# Substitutions in a minibinder against a bacterial Ig-like domain

The target, a bacterial Ig-like domain-containing protein or one domain of it: MDPDGNPYKVYVNVCAEFNADGSLVPLSFVWEDGTRYTIDRVTDVRLAASLKAGGIGMRYTCRVRGRLTYLFLDDNRWFMERKGV

The starting 84-residue minibinder: DDPRTDVVELKLRADGKVRYEYKPPAGENDPVSVTFRFVQNGRELTVTVTYPADSGVTVTPTREGDEFTIRIELDLEAIERLLR

Backbone model:
Amino acid sequence: MDPDGNPYKVYVNVCAEFNADGSLVPLSFVWEDGTRYTIDRVTDVRLAASLKAGGIGMRYTCRVRGRLTYLFLDDNRWFMERKGV
Amino acid sequence: DDPRTDVVELKLRADGKVRYEYKPPAGENDPVSVTFRFVQNGRELTVTVTYPADSGVTVTPTREGDEFTIRIELDLEAIERLLR
């Protein structure tokens, strides 16, 4: 059972770094299948709502294996959106 | 401050970058874990905060220069509902 009751919300393990200027940069995440994906570059960071998962938090646009994907941070928890259910 | 919220702040000196790892609960009864690795005075240190999911605990890391703060908030009303 999904603890949040939202089938599109996937909480993921995230490794990140705090720089001395206070910026937080995500470096990798672990998808629900156990695969760790390295983030090649964060191309955008903004306050955004997750239309599928709900809530308002920070949205990181990440280049991963030649594609762009969103990584969300809300209430100090990291999650991603599942595309099709 | 809100009288129903208890706050603990850990203020740490970190030389350079602070490595951070968020681990969501592995299963329904498992805790959330947040780990920080950093260097202080030439020594590598690790701080881990572990708490139950949906417990009313909030862990907020911030950084300003060499000072790294881990703010831990306890929502006492949420904790009381869990214990019922």

The site centred on a target strand with an available backbone edge. Binder V18, S-strand neighbours aside, paired with target F18, while binder Y20 and Y22 hydrogen-bonded to the backbone of target A16 and V14. Another binder strand, around residues 59–63, reached target N76, F18 and A20. None of these binders was made or tested; structures and binding effects alike were computed. Below, residues belong to the binder unless labelled as the target's.

## K23R and D54E

With K23R and D54E, predicted binding was essentially unchanged, and the starting design remained the current lead. Either basic side chain at 23 only grazed target N13. The longer E54 gave up a salt bridge to target R77, suggesting that this pair contributed little.

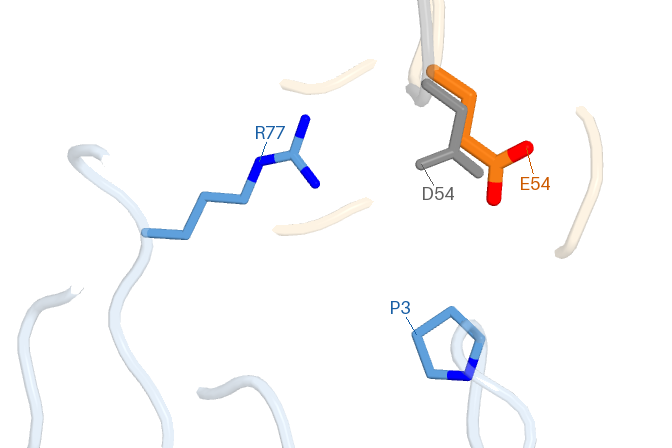
D54E near target P3 and R77, with the old side chain gray, the new one orange and target residues blue. In every panel, a dashed line is a polar contact in that particular model; some don't hold up in repeat predictions, and the text doesn't count them.

## Y20S and T62S

Through Y20S and T62S, predicted affinity rose, and this variant became the current lead. Serine at 20 kept the backbone bond to target A16 but shed tyrosine's side-chain contacts with target A16, F18 and W78. S62 only brushed target F18, while V18 gained packing there and P61 against target N76. Removing the ring may have let the sheets settle together, though neither substitution was tried alone.

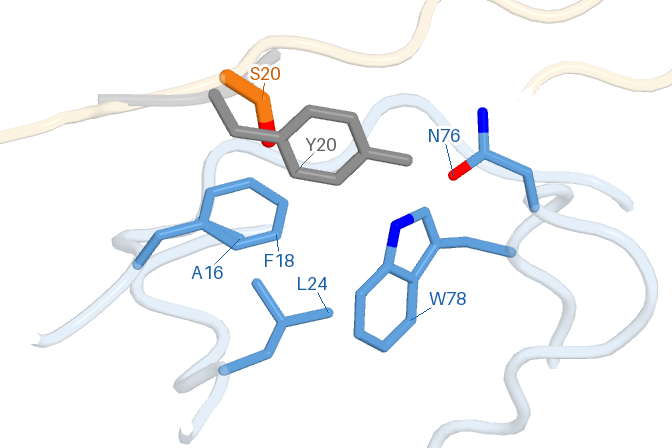
Y20S beside target A16, F18, L24, N76 and W78.

## T58K and R63V

With T58K and R63V, the modelled hold stayed about the same, so neither was kept. K58 reached target D75. V63 lost arginine's hydrogen bond to the target F18 backbone and its contact with target N19, but still packed against target F18 and A20. Gains and losses may have cancelled.

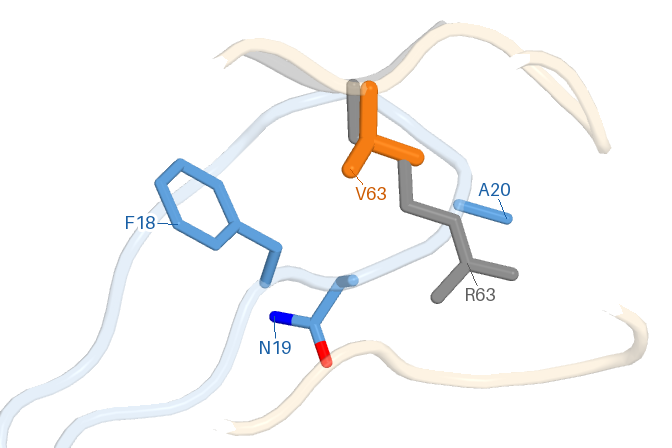
R63V beside target F18, N19 and A20.

## V18H and P24T

For V18H and P24T, the prediction was weaker binding. The more polar H18 kept its backbone pairing with target F18 but lost the packing. T24 traded proline's fit against target Y11, V12 and N13 for a backbone bond to target N13 and contact with target R77. E21 also lost its links to target N13 and R36.

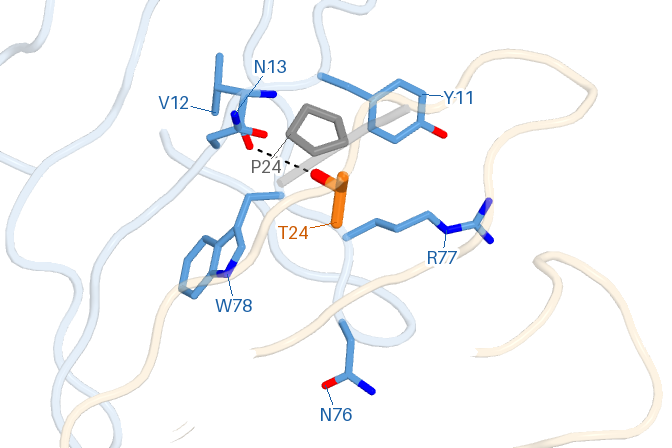
P24T among target Y11, V12, N13, N76, R77 and W78.

## E64W and F68R

With E64W and F68R, predicted affinity fell sharply, and no reliable complex emerged. E64 had only skimmed target A20, whereas F68 had packed against target F18. Putting a charge at that aromatic contact was a plausible cause, although the bulky tryptophan could also have interfered.

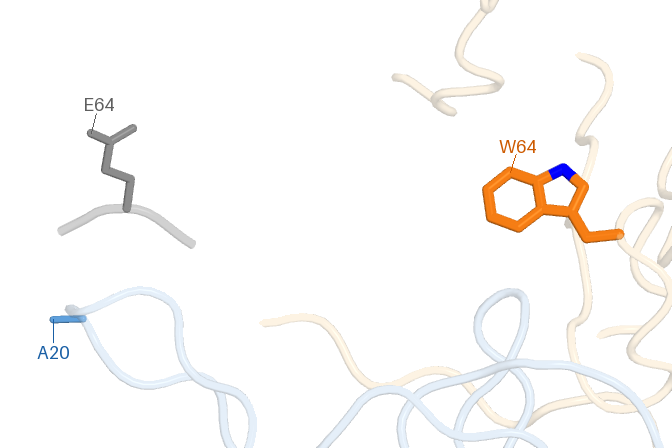
E64W near target A20, with the variant overlaid on the earlier design's pose.

## V18W and F36Q

With V18W and F36Q, the modelled hold loosened greatly, leaving the binder's placement uncertain. V18 had lain against target F18, with F36 at the fringe of that contact. Tryptophan may have crowded the strand pairing, or glutamine may have weakened its hydrophobic surroundings.

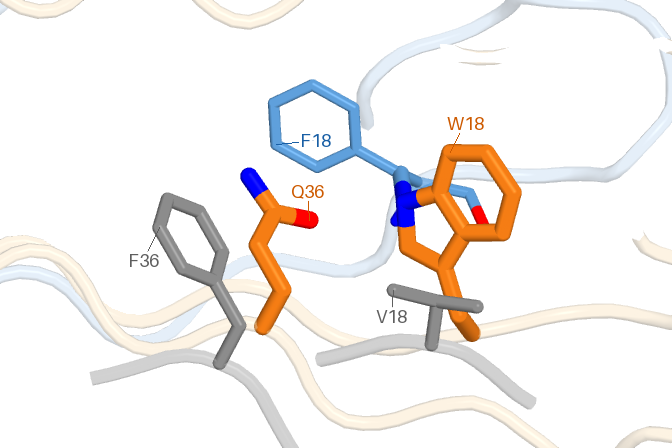
V18W and F36Q around target F18.

## K17E and V34L

For K17E and V34L, predicted binding held, and the current lead stayed. The new glutamate sat near the like charge of target E17, and R19 lost its salt bridge to that residue, apparently at little cost. Leucine at 34, like valine, scarcely reached target N76.

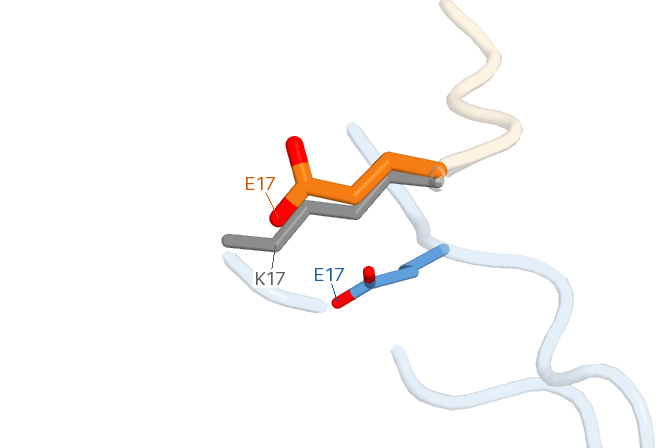
Binder K17E opposite target E17.

## E28R and A53R

E28R and A53R left the computed affinity about level and were not retained. Position 28 lost contact with target M1, while R53 picked up target P3. The salt bridge from D54 to target R77 disappeared again with no evident penalty.

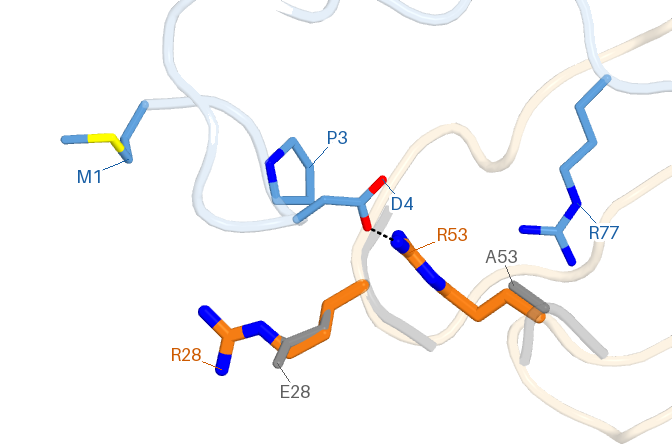
A53R and E28R near target M1, P3, D4 and R77.

## P61K and F68W

With P61K and F68W, the predicted hold loosened drastically, and no dependable pose remained. Both original residues had packed against target F18, and P61 also against target N76. A flexible, charged lysine and a larger ring probably fitted this nonpolar cluster poorly, but their effects could not be separated.

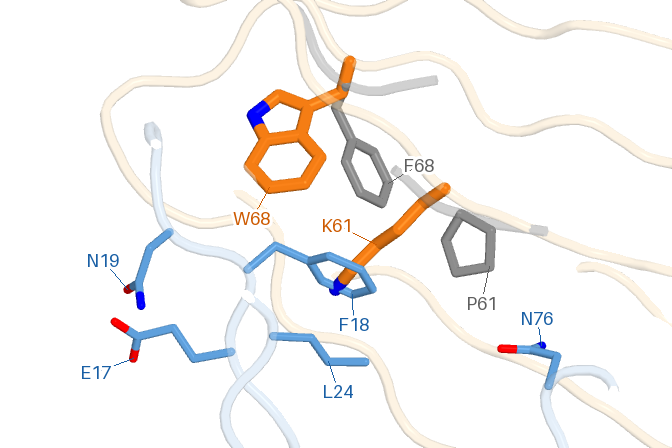
P61K and F68W, overlaid on the earlier design's pose, near target E17, F18, N19, L24 and N76.

## K23M and E28P

After K23M and E28P, predicted binding was much as before, and neither was kept. M23 remained marginal to target N13, and P28 lost the contact with target M1. Neither loss of charge appeared to matter much.

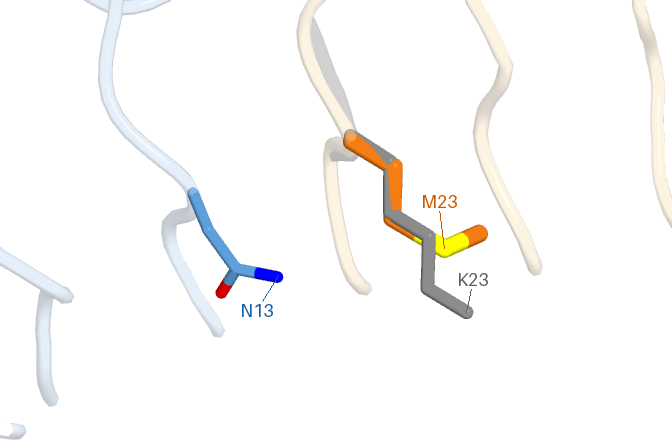
K23M beside target N13.

## S20P and E64Y

Through S20P and E64Y, predicted affinity dropped steeply. P20 retained a backbone bond to target A16 and packed against target A16 and F18, but neighbouring E21 lost target N13 and C15. Proline, constrained and lacking an amide hydrogen, may have distorted the pairing strand. Y64 only grazed target A20, yet this was the second aromatic at 64 to accompany a large loss.

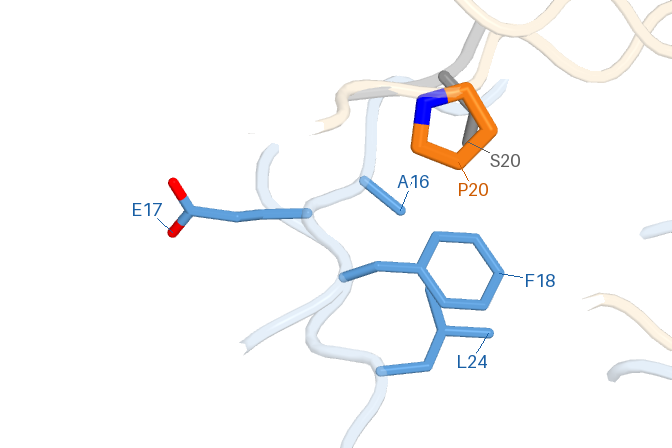
S20P beside target A16, E17, F18 and L24.

## P25M and V34A

With P25M and V34A, the modelled hold became much looser. Neither position had made more than glancing contact, 25 with target R77 and 34 with target N76. However, E21, Y22 and P61 lost packing against target C15, V12 and N76, respectively. The cause was perhaps indirect, through a more flexible loop or a less well filled binder core.

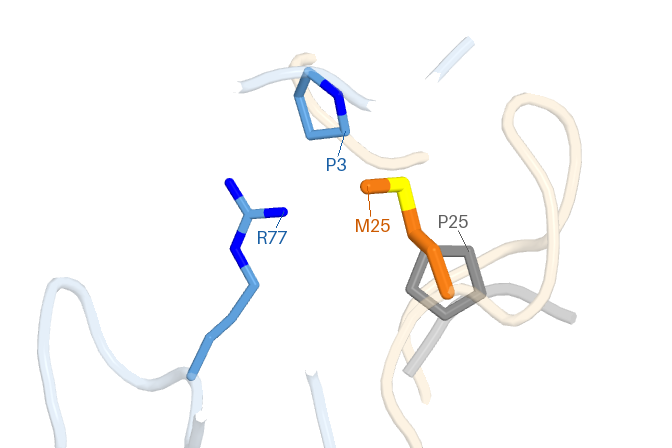
P25M near target P3 and R77.

## V32I and A78K

For V32I and A78K, predicted binding improved, and both joined Y20S and T62S in the current lead. Isoleucine, one carbon larger, packed against target R77 where valine had made no lasting contact. T60 regained a hydrogen bond to target N76 as P61 lost its packing there. K78, in the helix, made no persistent target contact, so I32 was the likelier contributor, though it was not isolated.

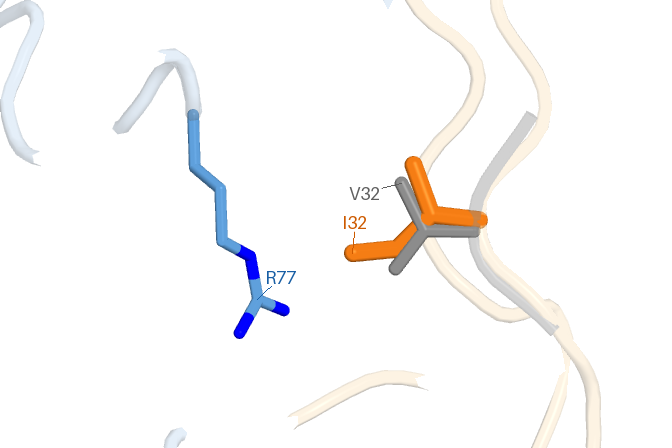
V32I beside target R77.

## K23Q and N29G

Through K23Q and N29G, computed affinity held steady, and the current lead stood. Q23 and the Y22 backbone both gained hydrogen bonds to target N13, while loop position 29 stayed clear of the target. Such bonds may merely have replaced bonds to water.

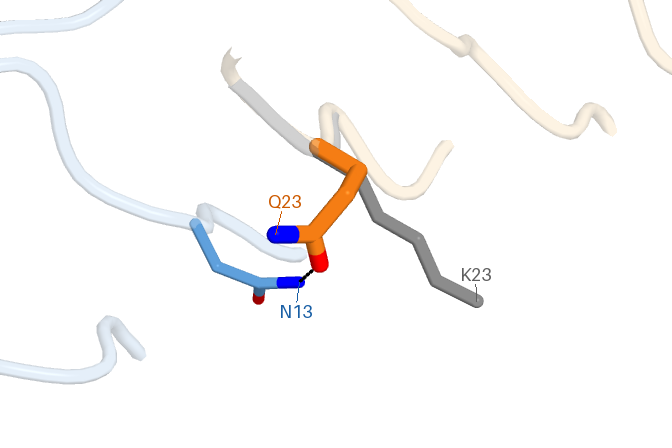
K23Q beside target N13.

## K23Q and V34Q

With K23Q and V34Q, the predicted hold barely changed, and neither was adopted. Q23 again bonded to target N13 without net benefit, and Q34 just reached target N76. Position 34 had now accepted both leucine and glutamine, so any requirement there seemed to concern size more than polarity.

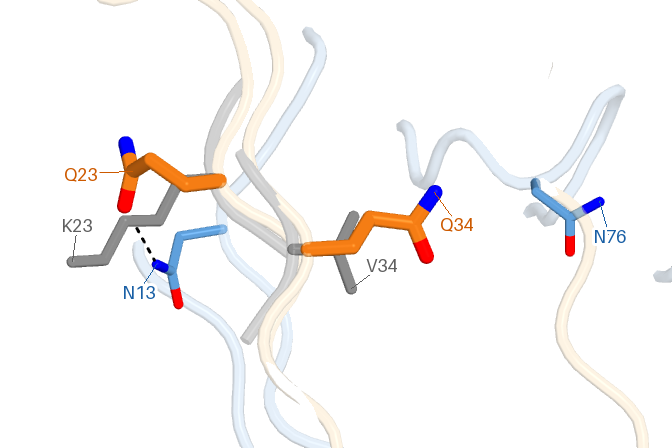
K23Q and V34Q near target N13 and N76.

## V8I and P24A

For V8I and P24A, predicted binding worsened. Position 8 stayed off the interface. A24 still packed against target Y11 and V12 and, like T24 earlier, formed a backbone bond to target N13, while E21 again lost its hydrogen bond to that residue. The repetition suggested that proline held this end of the strand in a favourable arrangement.

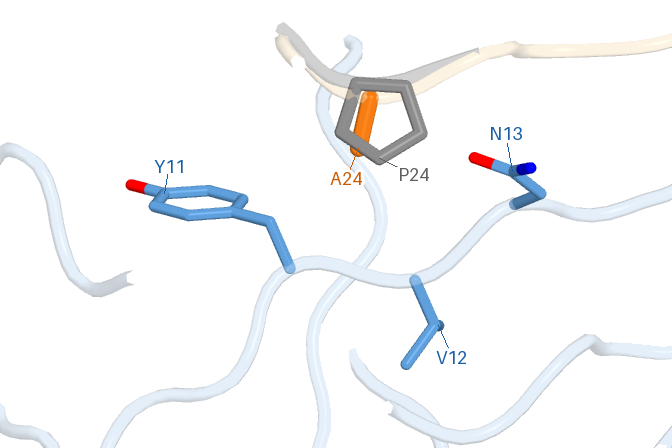
P24A beside target Y11, V12 and N13.

## T60L and R63Q

With T60L and R63Q, predicted affinity fell heavily, and the complex could not be modelled with confidence. Leucine could not supply the hydroxyl with which T60 might bond to target N76, and glutamine shortened the side chain spanning target F18, N19 and A20. Since valine had been tolerated at 63, T60L was the stronger suspect, though that comparison involved an earlier lead.

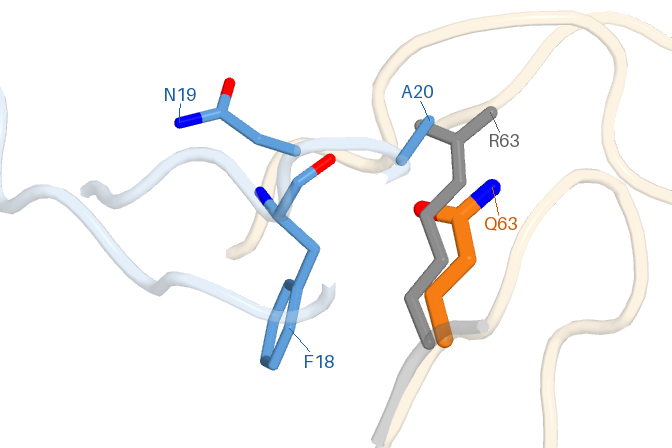
R63Q near target F18, N19 and A20, with the variant overlaid on the earlier design's pose.

## What the target wants from a binder

The best design carried Y20S, T62S, V32I and A78K, and was predicted to bind far better than the start: DDPRTDVVELKLRADGKVRSEYKPPAGENDPISVTFRFVQNGRELTVTVTYPADSGVTVTPSREGDEFTIRIELDLEKIERLLR

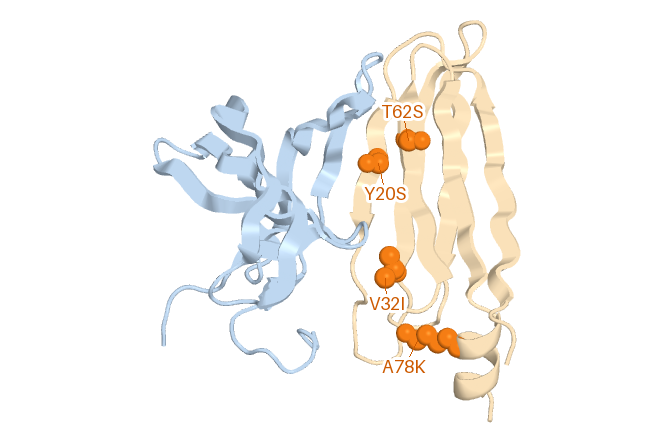
The final complex, with the target pale blue, the binder pale orange and side chains that differ from the start as orange spheres.

The predictions favoured an undistorted strand, with positions 18, 20 and 22 pairing with the backbone of target F18, A16 and V14. Along it they favoured a small serine at 20, E21 reaching target N13 and R36, and P24 against target Y11–N13. Y22, never varied, packed against target V12, R77 and W78. Around target F18 they favoured the nonpolar set V18, P61 and F68, with polar T60 facing target N76 and aliphatic I32 against target R77.

Charge changes at 17, 23, 28 and 53 made little predicted difference. The changes to avoid, with the caveat that all came in pairs, were extra bulk or charge around target F18, proline at 20, aromatics at 64, leucine at 60, loss of proline at 24 or 25, and alanine at 34.